# Recognition of a Flammeovirga SHSP domain by a nanobody

A threonine on one strand of the SHSP domain-containing protein from Flammeovirga offers a partner two kinds of hydrogen bond, through its side chain and through its backbone. This protein is the target here, and the binder is a nanobody of 122 residues. All structures and binding effects described are model predictions, not experimental findings.

Target sequence: MSDVVNVLDTVNPLDAQVPMNVKEYAEGFTVEIVIPGVKKEDVEIAIDQNKLVVTYKHTEVEQEGVTYLKREFVGKDFKRSFTLPNNINVEGINASYDDGILSVVLPKNTPAEKKTIEIS

Starting nanobody: QVQLQESGGGLVQAGGSLRLSCAVSGSNSIFLREGWYRQAPGKQREFVASIYRRGNTYYRDSVKGRFTISRDNAKNTVYLQMNSLKPEDTAVYYCNALALEYGDEIILDYYWGQGTQVTVSS

Predicted complex (target, then binder):
């Protein structure tokens, strides 16, 4: 059904970079972002024109009687902003979160028929 | 900043060959796919060929078997080898890329070169 272009293809696996995949279909794109250890209801996705903003506000939960002997990841706030191409139907954008992956579906617009634009 | 620059266009007789080049550059950028489009006078821009980052290629039916797209990662250059050229292949050819730019924000967008003229005489 969908073409998976290259799920292992990253340019800069910098420490600050969030791993993600971009999949292209005839009808649009899907962006998959690895965001482990968050609750779906705490993730906010906003769209303003062609800018998509993903935000998570972390809530600390006290754990009585627990000592971390090793801790390589922690819950924390994050914010990611994306500028999208102008052929995206922003009203059709939808997202889901499952198994630590936020999936954002970016439908393409149906190409408009050619028409003359008057200068005002 | 992502930049695409085409070269290799020119005048060729029908049945001849040309090789177009597209130099791609961009710090902190991932090129997800590159390709070629063309536009003849008075017509809409049309797809010609594409190559994805992992190497898959796709072609417009009318050029399949005559044109070959390839990429040289060491030179950051995409090529379109055009064989058995016909007068209807006459157009301005544009290099195109779909890329991610990493910066203060992540930009997913299409990028275009300025175009190179291909003219095939009968």
């Amino acid at each position: 059904m969908s073409d998976v272009v290259n799920v292992l293809d990253t340019v800069n696996p910098l420490d600050a970079q969030v791993p993600m995949n971009v999949k292209e279909y005839a009808e649009g794109f899907t962006v998959e972002i690895v965001i482990p250890g968050v609750k779906k209801e705490d993730v906010e996705i906003a769209i303003d024109q062609n800018k998509l903003v993903v935000t998570y506000k972390h809530t600390e939960v006290e754990q009585e009687g627990v000592t971390y002997l090793k801790r390589e990841f922690v819950g924390k706030d994050f914010k990611r902003s994306f500028t999208l191409p102008n052929n995206i139907n922003v009203e059709g954008i939808n997202a889901s979160y499952d198994d630590g992956i936020l999936s954002v579906v970016l439908p393409k617009n149906t190409p408009a028929e050619k028409k003359t634009i008057e200068i005002s | 900043q992502v930049q695409l620059q085409e070269s290799g266009g020119g005048l060729v007789q029908a049945g001849g060959s040309l090789r177009l080049s597209c130099a791609v550059s961009g710090s902190n950028s991932i090129f997800l796919r590159e390709g070629w489009y063309r536009q003849a006078p008075g017509k809409q821009r049309e797809f010609v060929a594409s190559i994805y980052r992992r190497g898959n290629t796709y072609y417009r039916d009318s050029v399949k078997g005559r044109f070959t797209i390839s990429r040289d990662n060491a030179k950051n250059t995409v090529y379109l080898q055009m064989n058995s050229l016909k007068p209807e292949d006459t157009a301005v050819y544009y290099c195109n890329a779909l890329a991610l730019e990493y910066g203060d924000e992540i930009i997913l967008d299409y990028y275009w070169g300025q175009g190179t003229q291909v003219t095939v005489s009968s």

Numbering is sequential along each chain and follows no antibody scheme. The threonine is target Thr83. At the start, the binder's CDR3 runs beside it, with Ile106 pairing backbone to backbone with target Ser81 and Thr83, and Leu108 with Thr83. From CDR1, binder Arg33 forms a salt bridge with target Glu24. Each step makes substitutions in the reference, the best design so far, and is compared with it.

Step 1. L32V in CDR1 and Y110S in CDR3 leave the modelled interaction about as strong as before. Valine loses the contact that Leu32 makes with target Val22. Serine only grazes target Pro85, whereas Tyr110 rests on it and hydrogen-bonds to target Asn87. The pose shifts, binder Leu100 leaves target Met20, and binder Tyr52 gains a hydrogen bond to target Glu24, which may offset the losses. The reference is unchanged.

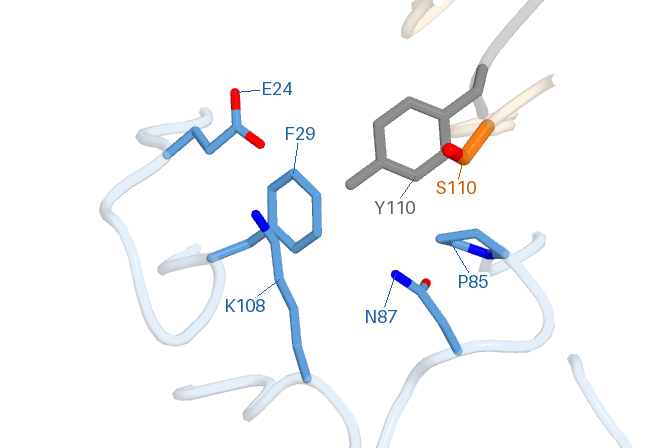
Y110S near target Pro85 and Asn87, with the old side chain gray, the new one orange and target residues blue. Throughout, dashed lines are the polar contacts of just the one model drawn; some don't hold up in repeat predictions, and the text doesn't count them.

Step 2. R54Y in CDR2 is predicted to boost binding. Neither residue holds a steady contact with the target, so the effect seems indirect. The binder settles differently, and its nearby Tyr52 hydrogen-bonds to target Glu24. This design becomes the reference.

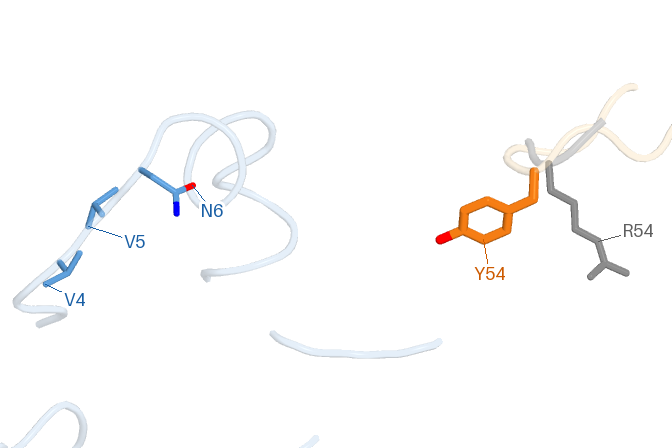
R54Y, shown with target Val4, Val5 and Asn6.

Step 3. With Y110L in CDR3, the modelled interface deteriorates sharply. Leucine still meets target Pro85 but has no hydroxyl for Asn87 and loses that contact. Binder Arg33 moves away from the like charge of target Lys108, without rescuing the design. The lost hydrogen bond may matter, although serine also gives it up in step 1 with no net cost. Tyr110 stays.

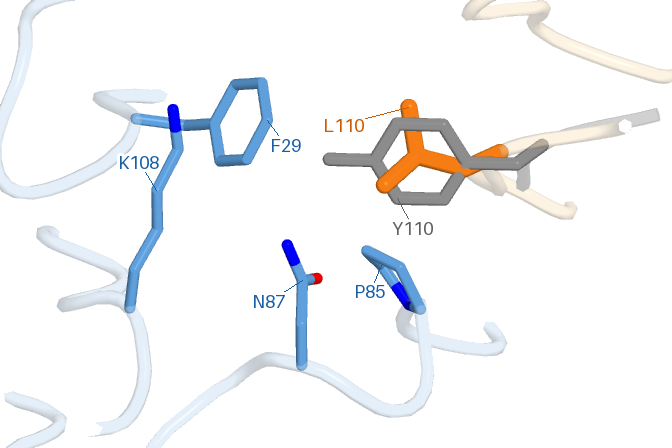
Y110L beside target Pro85 and Asn87.

Step 4. The modelled interaction gets weaker with E105L in CDR3. Glutamate forms a salt bridge with target Lys51 and a hydrogen bond with Thr83. Leucine can make neither and, in a shifted pose, keeps only the contact with Ser81. This polar patch appears to suit a side chain that can hydrogen-bond, and the substitution is dropped.

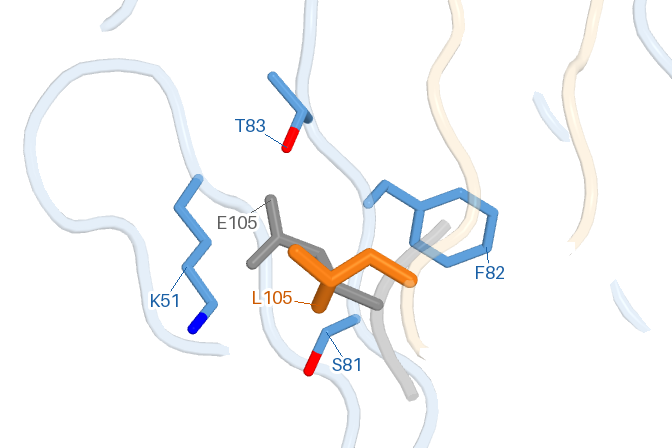
E105L among target Lys51, Ser81 and Thr83.

Step 5. E105S and L108F, both in CDR3, together improve the modelled interface. Serine gives up the links to target Lys51 and Thr83 but hydrogen-bonds to the backbone of Ser81. Phenylalanine keeps leucine's backbone bond to Thr83 and its contact with Pro85, and also reaches target Val22, Phe29 and Leu106. The pose adjusts, loosening binder Ile107 from Thr83. Fuller burial of this hydrophobic surface is a plausible cause, though neither substitution is tested alone. Both enter the reference.

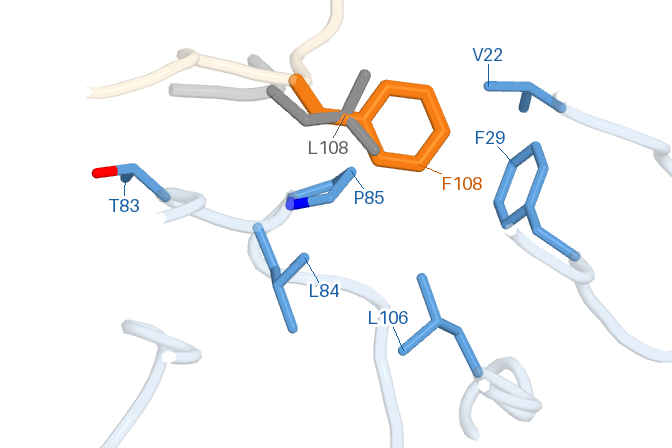
L108F among target Val22, Phe29, Pro85 and Leu106.

Step 6. G26D in CDR1 with L100Y in CDR3 is predicted to diminish binding greatly. Position 26 has no steady contact before or after, while tyrosine keeps leucine's contact with target Met20 and adds Val22. The contacts do not explain the loss. The ring may fit poorly, or CDR1 may need the flexibility of glycine. Neither substitution is kept.

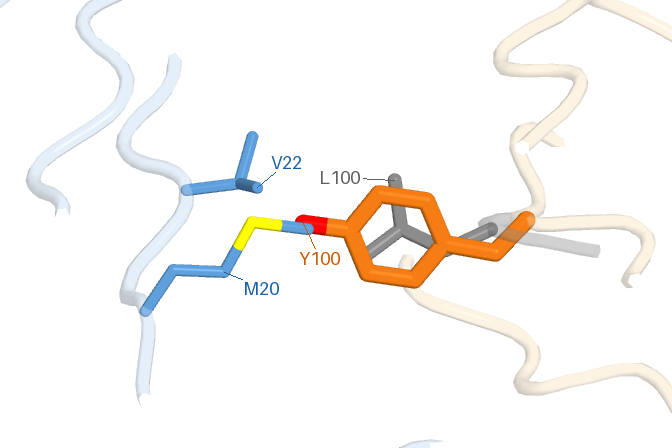
L100Y next to target Met20 and Val22.

Step 7. Combining N28E in CDR1 with Y102V and F108V in CDR3 makes the modelled interaction much weaker. No reliable pose emerges, so the new contacts are unknown. In the reference, Asn28 has no steady partner and Tyr102 only brushes target Met20, while Phe108 covers the hydrophobic surface around target Phe29. Shrinking that ring is the likeliest cause, but it is not isolated. The reference stands.

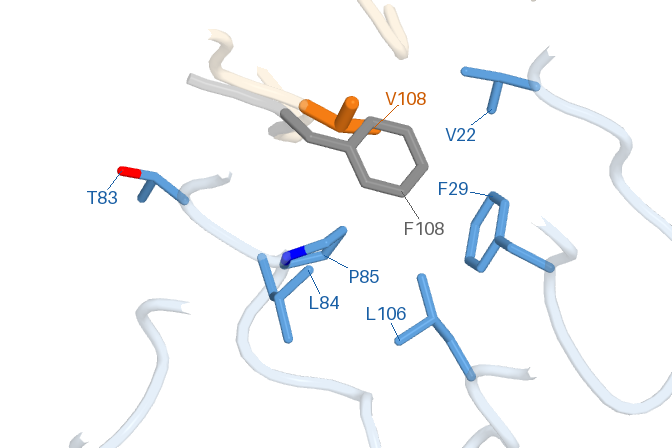
F108V, shown with target Val22, Phe29, Pro85 and Leu106.

Step 8. Y54R, which restores the original CDR2 residue, weakens the modelled interaction. The pose moves, yet neither side chain has a steady partner on the target. The result agrees with step 2 in favoring tyrosine, for reasons that direct contacts do not reveal. Tyr54 is retained.

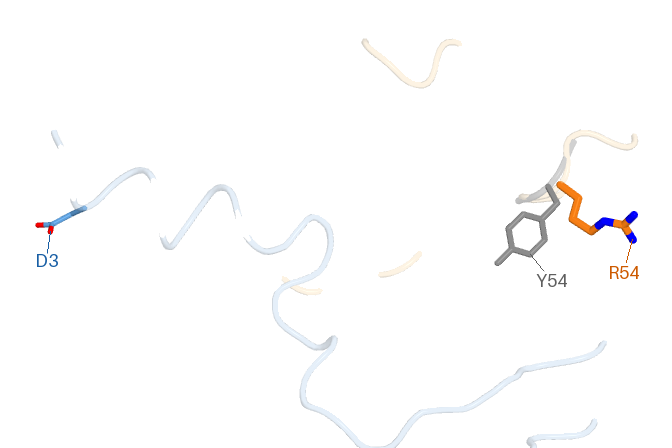
Y54R near target Asp3.

Step 9. The modelled interface deteriorates with S29G in CDR1 and R53G in CDR2. Position 29 makes no steady contact in either form, but removing Arg53 removes a salt bridge with target Asp9, and the pose changes. The lost charge pair could account for this, as could the extra loop flexibility that glycines bring. Both are set aside.

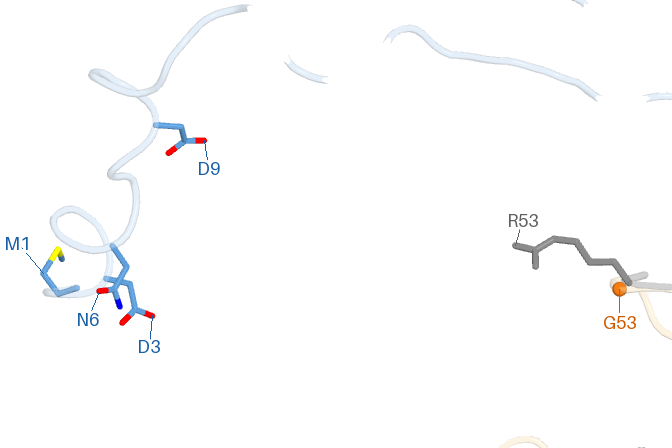
R53G, shown with target Asn6 and Asp9.

Step 10. S105D in CDR3 makes no appreciable difference to predicted binding. Serine bonds to the backbone of target Ser81, whereas aspartate hydrogen-bonds to Ser81 and Thr83 and recovers the salt bridge with Lys51. The added bonds may only repay the cost of stripping water from a carboxylate. The reference keeps serine.

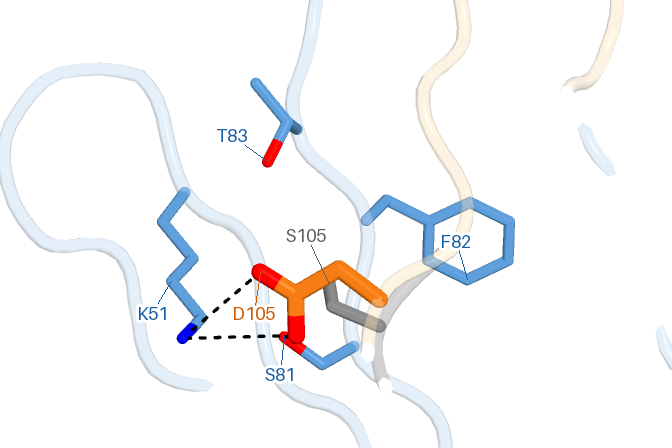
S105D among target Lys51, Ser81 and Thr83.

Step 11. R33Y and E34F in CDR1, with I106T in CDR3, are predicted to diminish binding severely. The variant has no dependable pose. In the reference, Arg33 pairs with target Glu24 while lying near Lys108, and Glu34 has no steady contact. Ile106 lies against target Arg80 and Phe82 as its backbone pairs with the strand. Losing the charge pair or making this hydrophobic position polar could each be costly, but the effects cannot be separated. None is adopted.

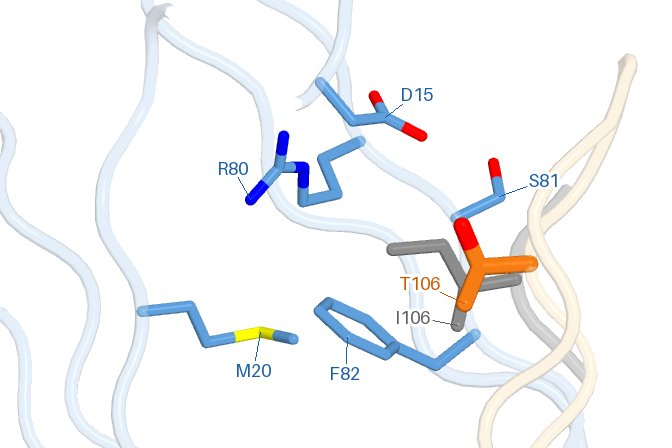
I106T laid onto the earlier design's pose, with target Arg80, Ser81 and Phe82.

Step 12. I106F in CDR3 gives a weaker modelled interaction. The backbone bonds to target Ser81 and Thr83 survive, as does the contact with Phe82, but the ring meets Met20 in place of Arg80. The binder shifts and its Ile107 regains Thr83. Hydrophobicity alone seems insufficient here, and isoleucine's β-branched shape, which favors strands, may fit better. Ile106 stays.

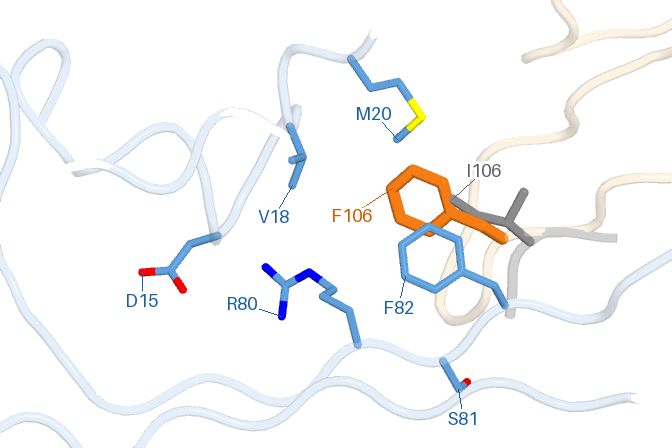
I106F among target Met20, Arg80 and Phe82.

Step 13. The modelled interaction gets far weaker with Y102N and Y110S in CDR3. In an altered pose, asparagine lies against target Leu14, whereas Tyr102 only skims Met20. Ser110 has no steady contact, forfeiting Pro85 and Asn87. Because Y110S is tolerated in step 1, either its cost depends on the rest of the design or placing a polar amide against leucine does the damage. The pair is discarded.

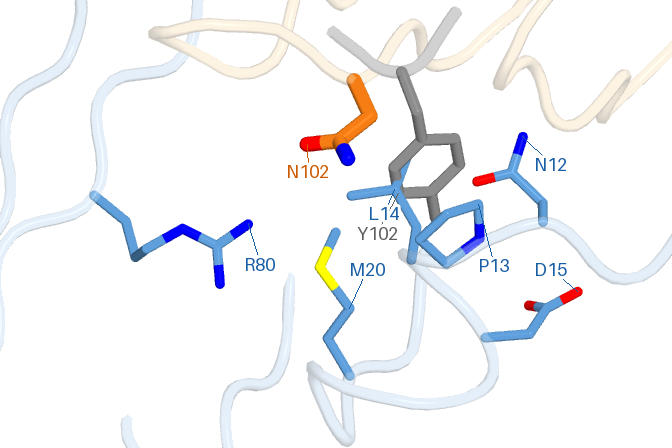
Y102N near target Leu14 and Met20.

Step 14. I107V in CDR3 leaves predicted binding essentially level. The pose shifts, but both side chains make only glancing contact with target Thr83. Valine preserves the β-branch, and the missing carbon apparently contributes little. The reference keeps isoleucine.

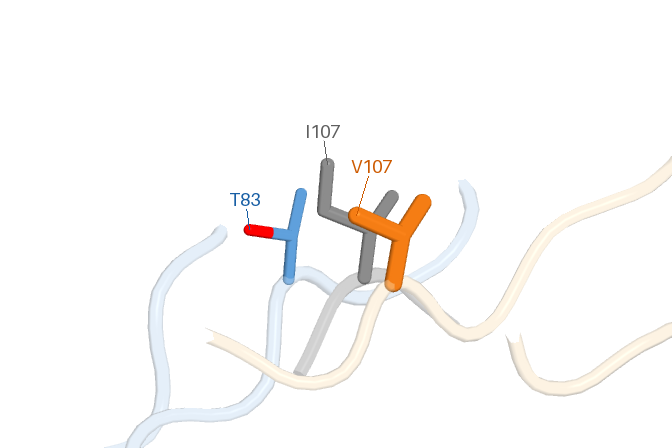
I107V beside target Thr83.

Step 15. Together, Y54H in CDR2 and G103N in CDR3 are predicted to diminish binding. Neither position touches the target steadily, before or after. The pose changes and binder Ile107 settles against target Thr83, which does not explain the decline. Tyrosine may again be preferred at 54, or the loop may need its glycine. The reference holds.

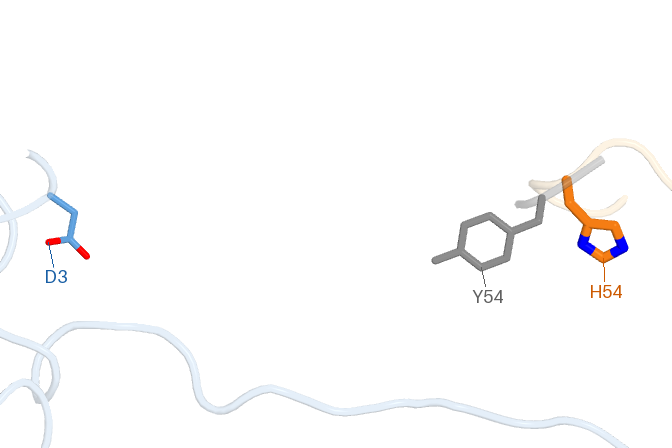
Y54H near target Asp3.

Step 16. The modelled interface improves with Y58R in CDR2 plus Y102V and S105D in CDR3. Position 58 has no steady contact either way. Valine trades tyrosine's slight touch on target Met20 for hydrophobic contact with Leu14 and Val18. Aspartate hydrogen-bonds to target Ser81, Thr83 and the backbone of Phe82. In the new pose, binder Ile30 meets target Val18, and binder Arg53 bonds to target Asp15 and the backbone of Thr10, while binder Tyr52 releases Glu24. Since S105D alone is neutral, the gain probably involves the other substitutions, perhaps by engaging the target's N-terminal region. All three are carried forward.

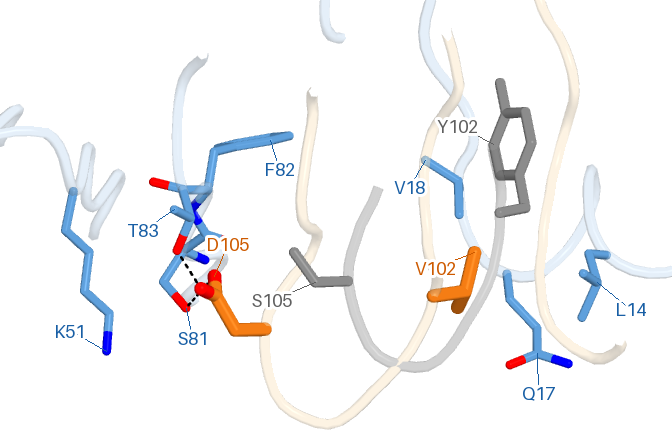
S105D and Y102V, with target Leu14, Val18, Ser81 and Thr83.

Step 17. R53F and Y54N in CDR2, with D105G in CDR3, make the modelled interaction much weaker. Phenylalanine loses arginine's bonds to target Thr10 and Asp15, and asparagine loses the contact that Tyr54 now makes with Thr10. Glycine gives up aspartate's hydrogen bonds and scarcely reaches Ser81. The pose slips, parting binder Ile30 from target Leu14. Separate regions of the interface suffer at once, so no single substitution can be blamed, and the reference remains.

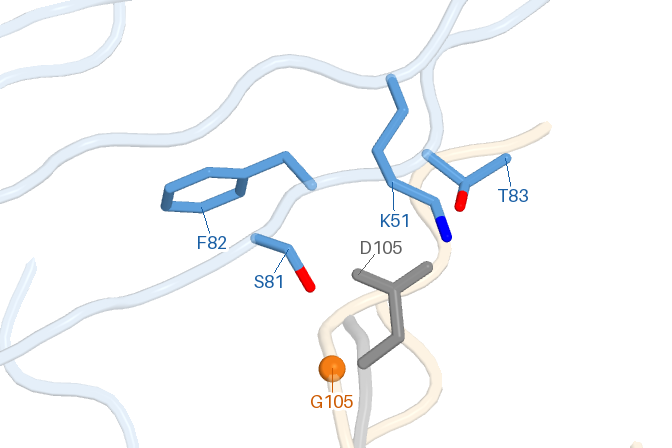
D105G near target Ser81, Phe82 and Thr83.

Step 18. With R53H in CDR2 and D109V in CDR3, the modelled interface deteriorates markedly. Histidine, shorter than arginine and mostly uncharged, holds neither target Asp15 nor Thr10. Position 109 stays peripheral, with aspartate grazing target Pro85 and valine grazing Thr83 through Pro85. As the pose moves, binder Ile30 loses target Leu14 and Val18, and binder Ile106 loses Val18. Arg53 may help hold the N-terminal region in place, though it is never replaced alone. Neither substitution is kept.

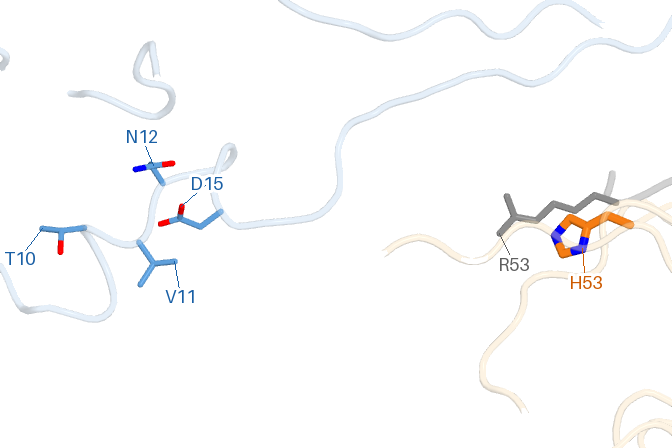
R53H near target Thr10 and Asp15.

The best design overall is that of step 16, which differs from the start by R54Y, Y58R, Y102V, E105D and L108F. Its predicted binding is far stronger than that of the starting nanobody, and its interface is modelled with confidence.

Final nanobody: QVQLQESGGGLVQAGGSLRLSCAVSGSNSIFLREGWYRQAPGKQREFVASIYRYGNTRYRDSVKGRFTISRDNAKNTVYLQMNSLKPEDTAVYYCNALALEVGDDIIFDYYWGQGTQVTVSS

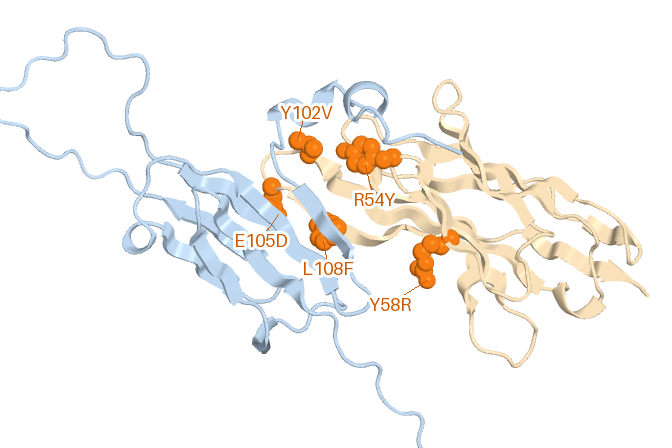
The final complex, with the target pale blue, the binder pale orange and the side chains that differ from the start as orange spheres.

The predictions favor a binder whose CDR3 pairs with the target strand at Ser81 and Thr83, through the backbone of positions 106 and 108. Isoleucine suits 106, against target Phe82, and phenylalanine suits 108, over target Val22, Phe29, Pro85 and Leu106. Position 105 prefers a hydrogen-bonding residue such as aspartate or serine, and a salt bridge to target Lys51 appears optional. Tyrosine is the best-supported choice at 110, beside target Pro85 and Asn87.

Around this core, the favored design sets binder Leu98 against target Phe29 and Leu100 against Met20, with Ile30 and Val102 covering target Leu14 and Val18. Arginines at 33 and 53 meet target Glu24 and Asp15, and binder Tyr54 rests on target Thr10. The clearest choices to avoid are leucine at 105 or 110, phenylalanine at 106 and arginine at 54. Replacing either bridging arginine, shrinking Phe108 or enlarging Leu100 also accompanies weaker predicted binding, though only in combination with other substitutions.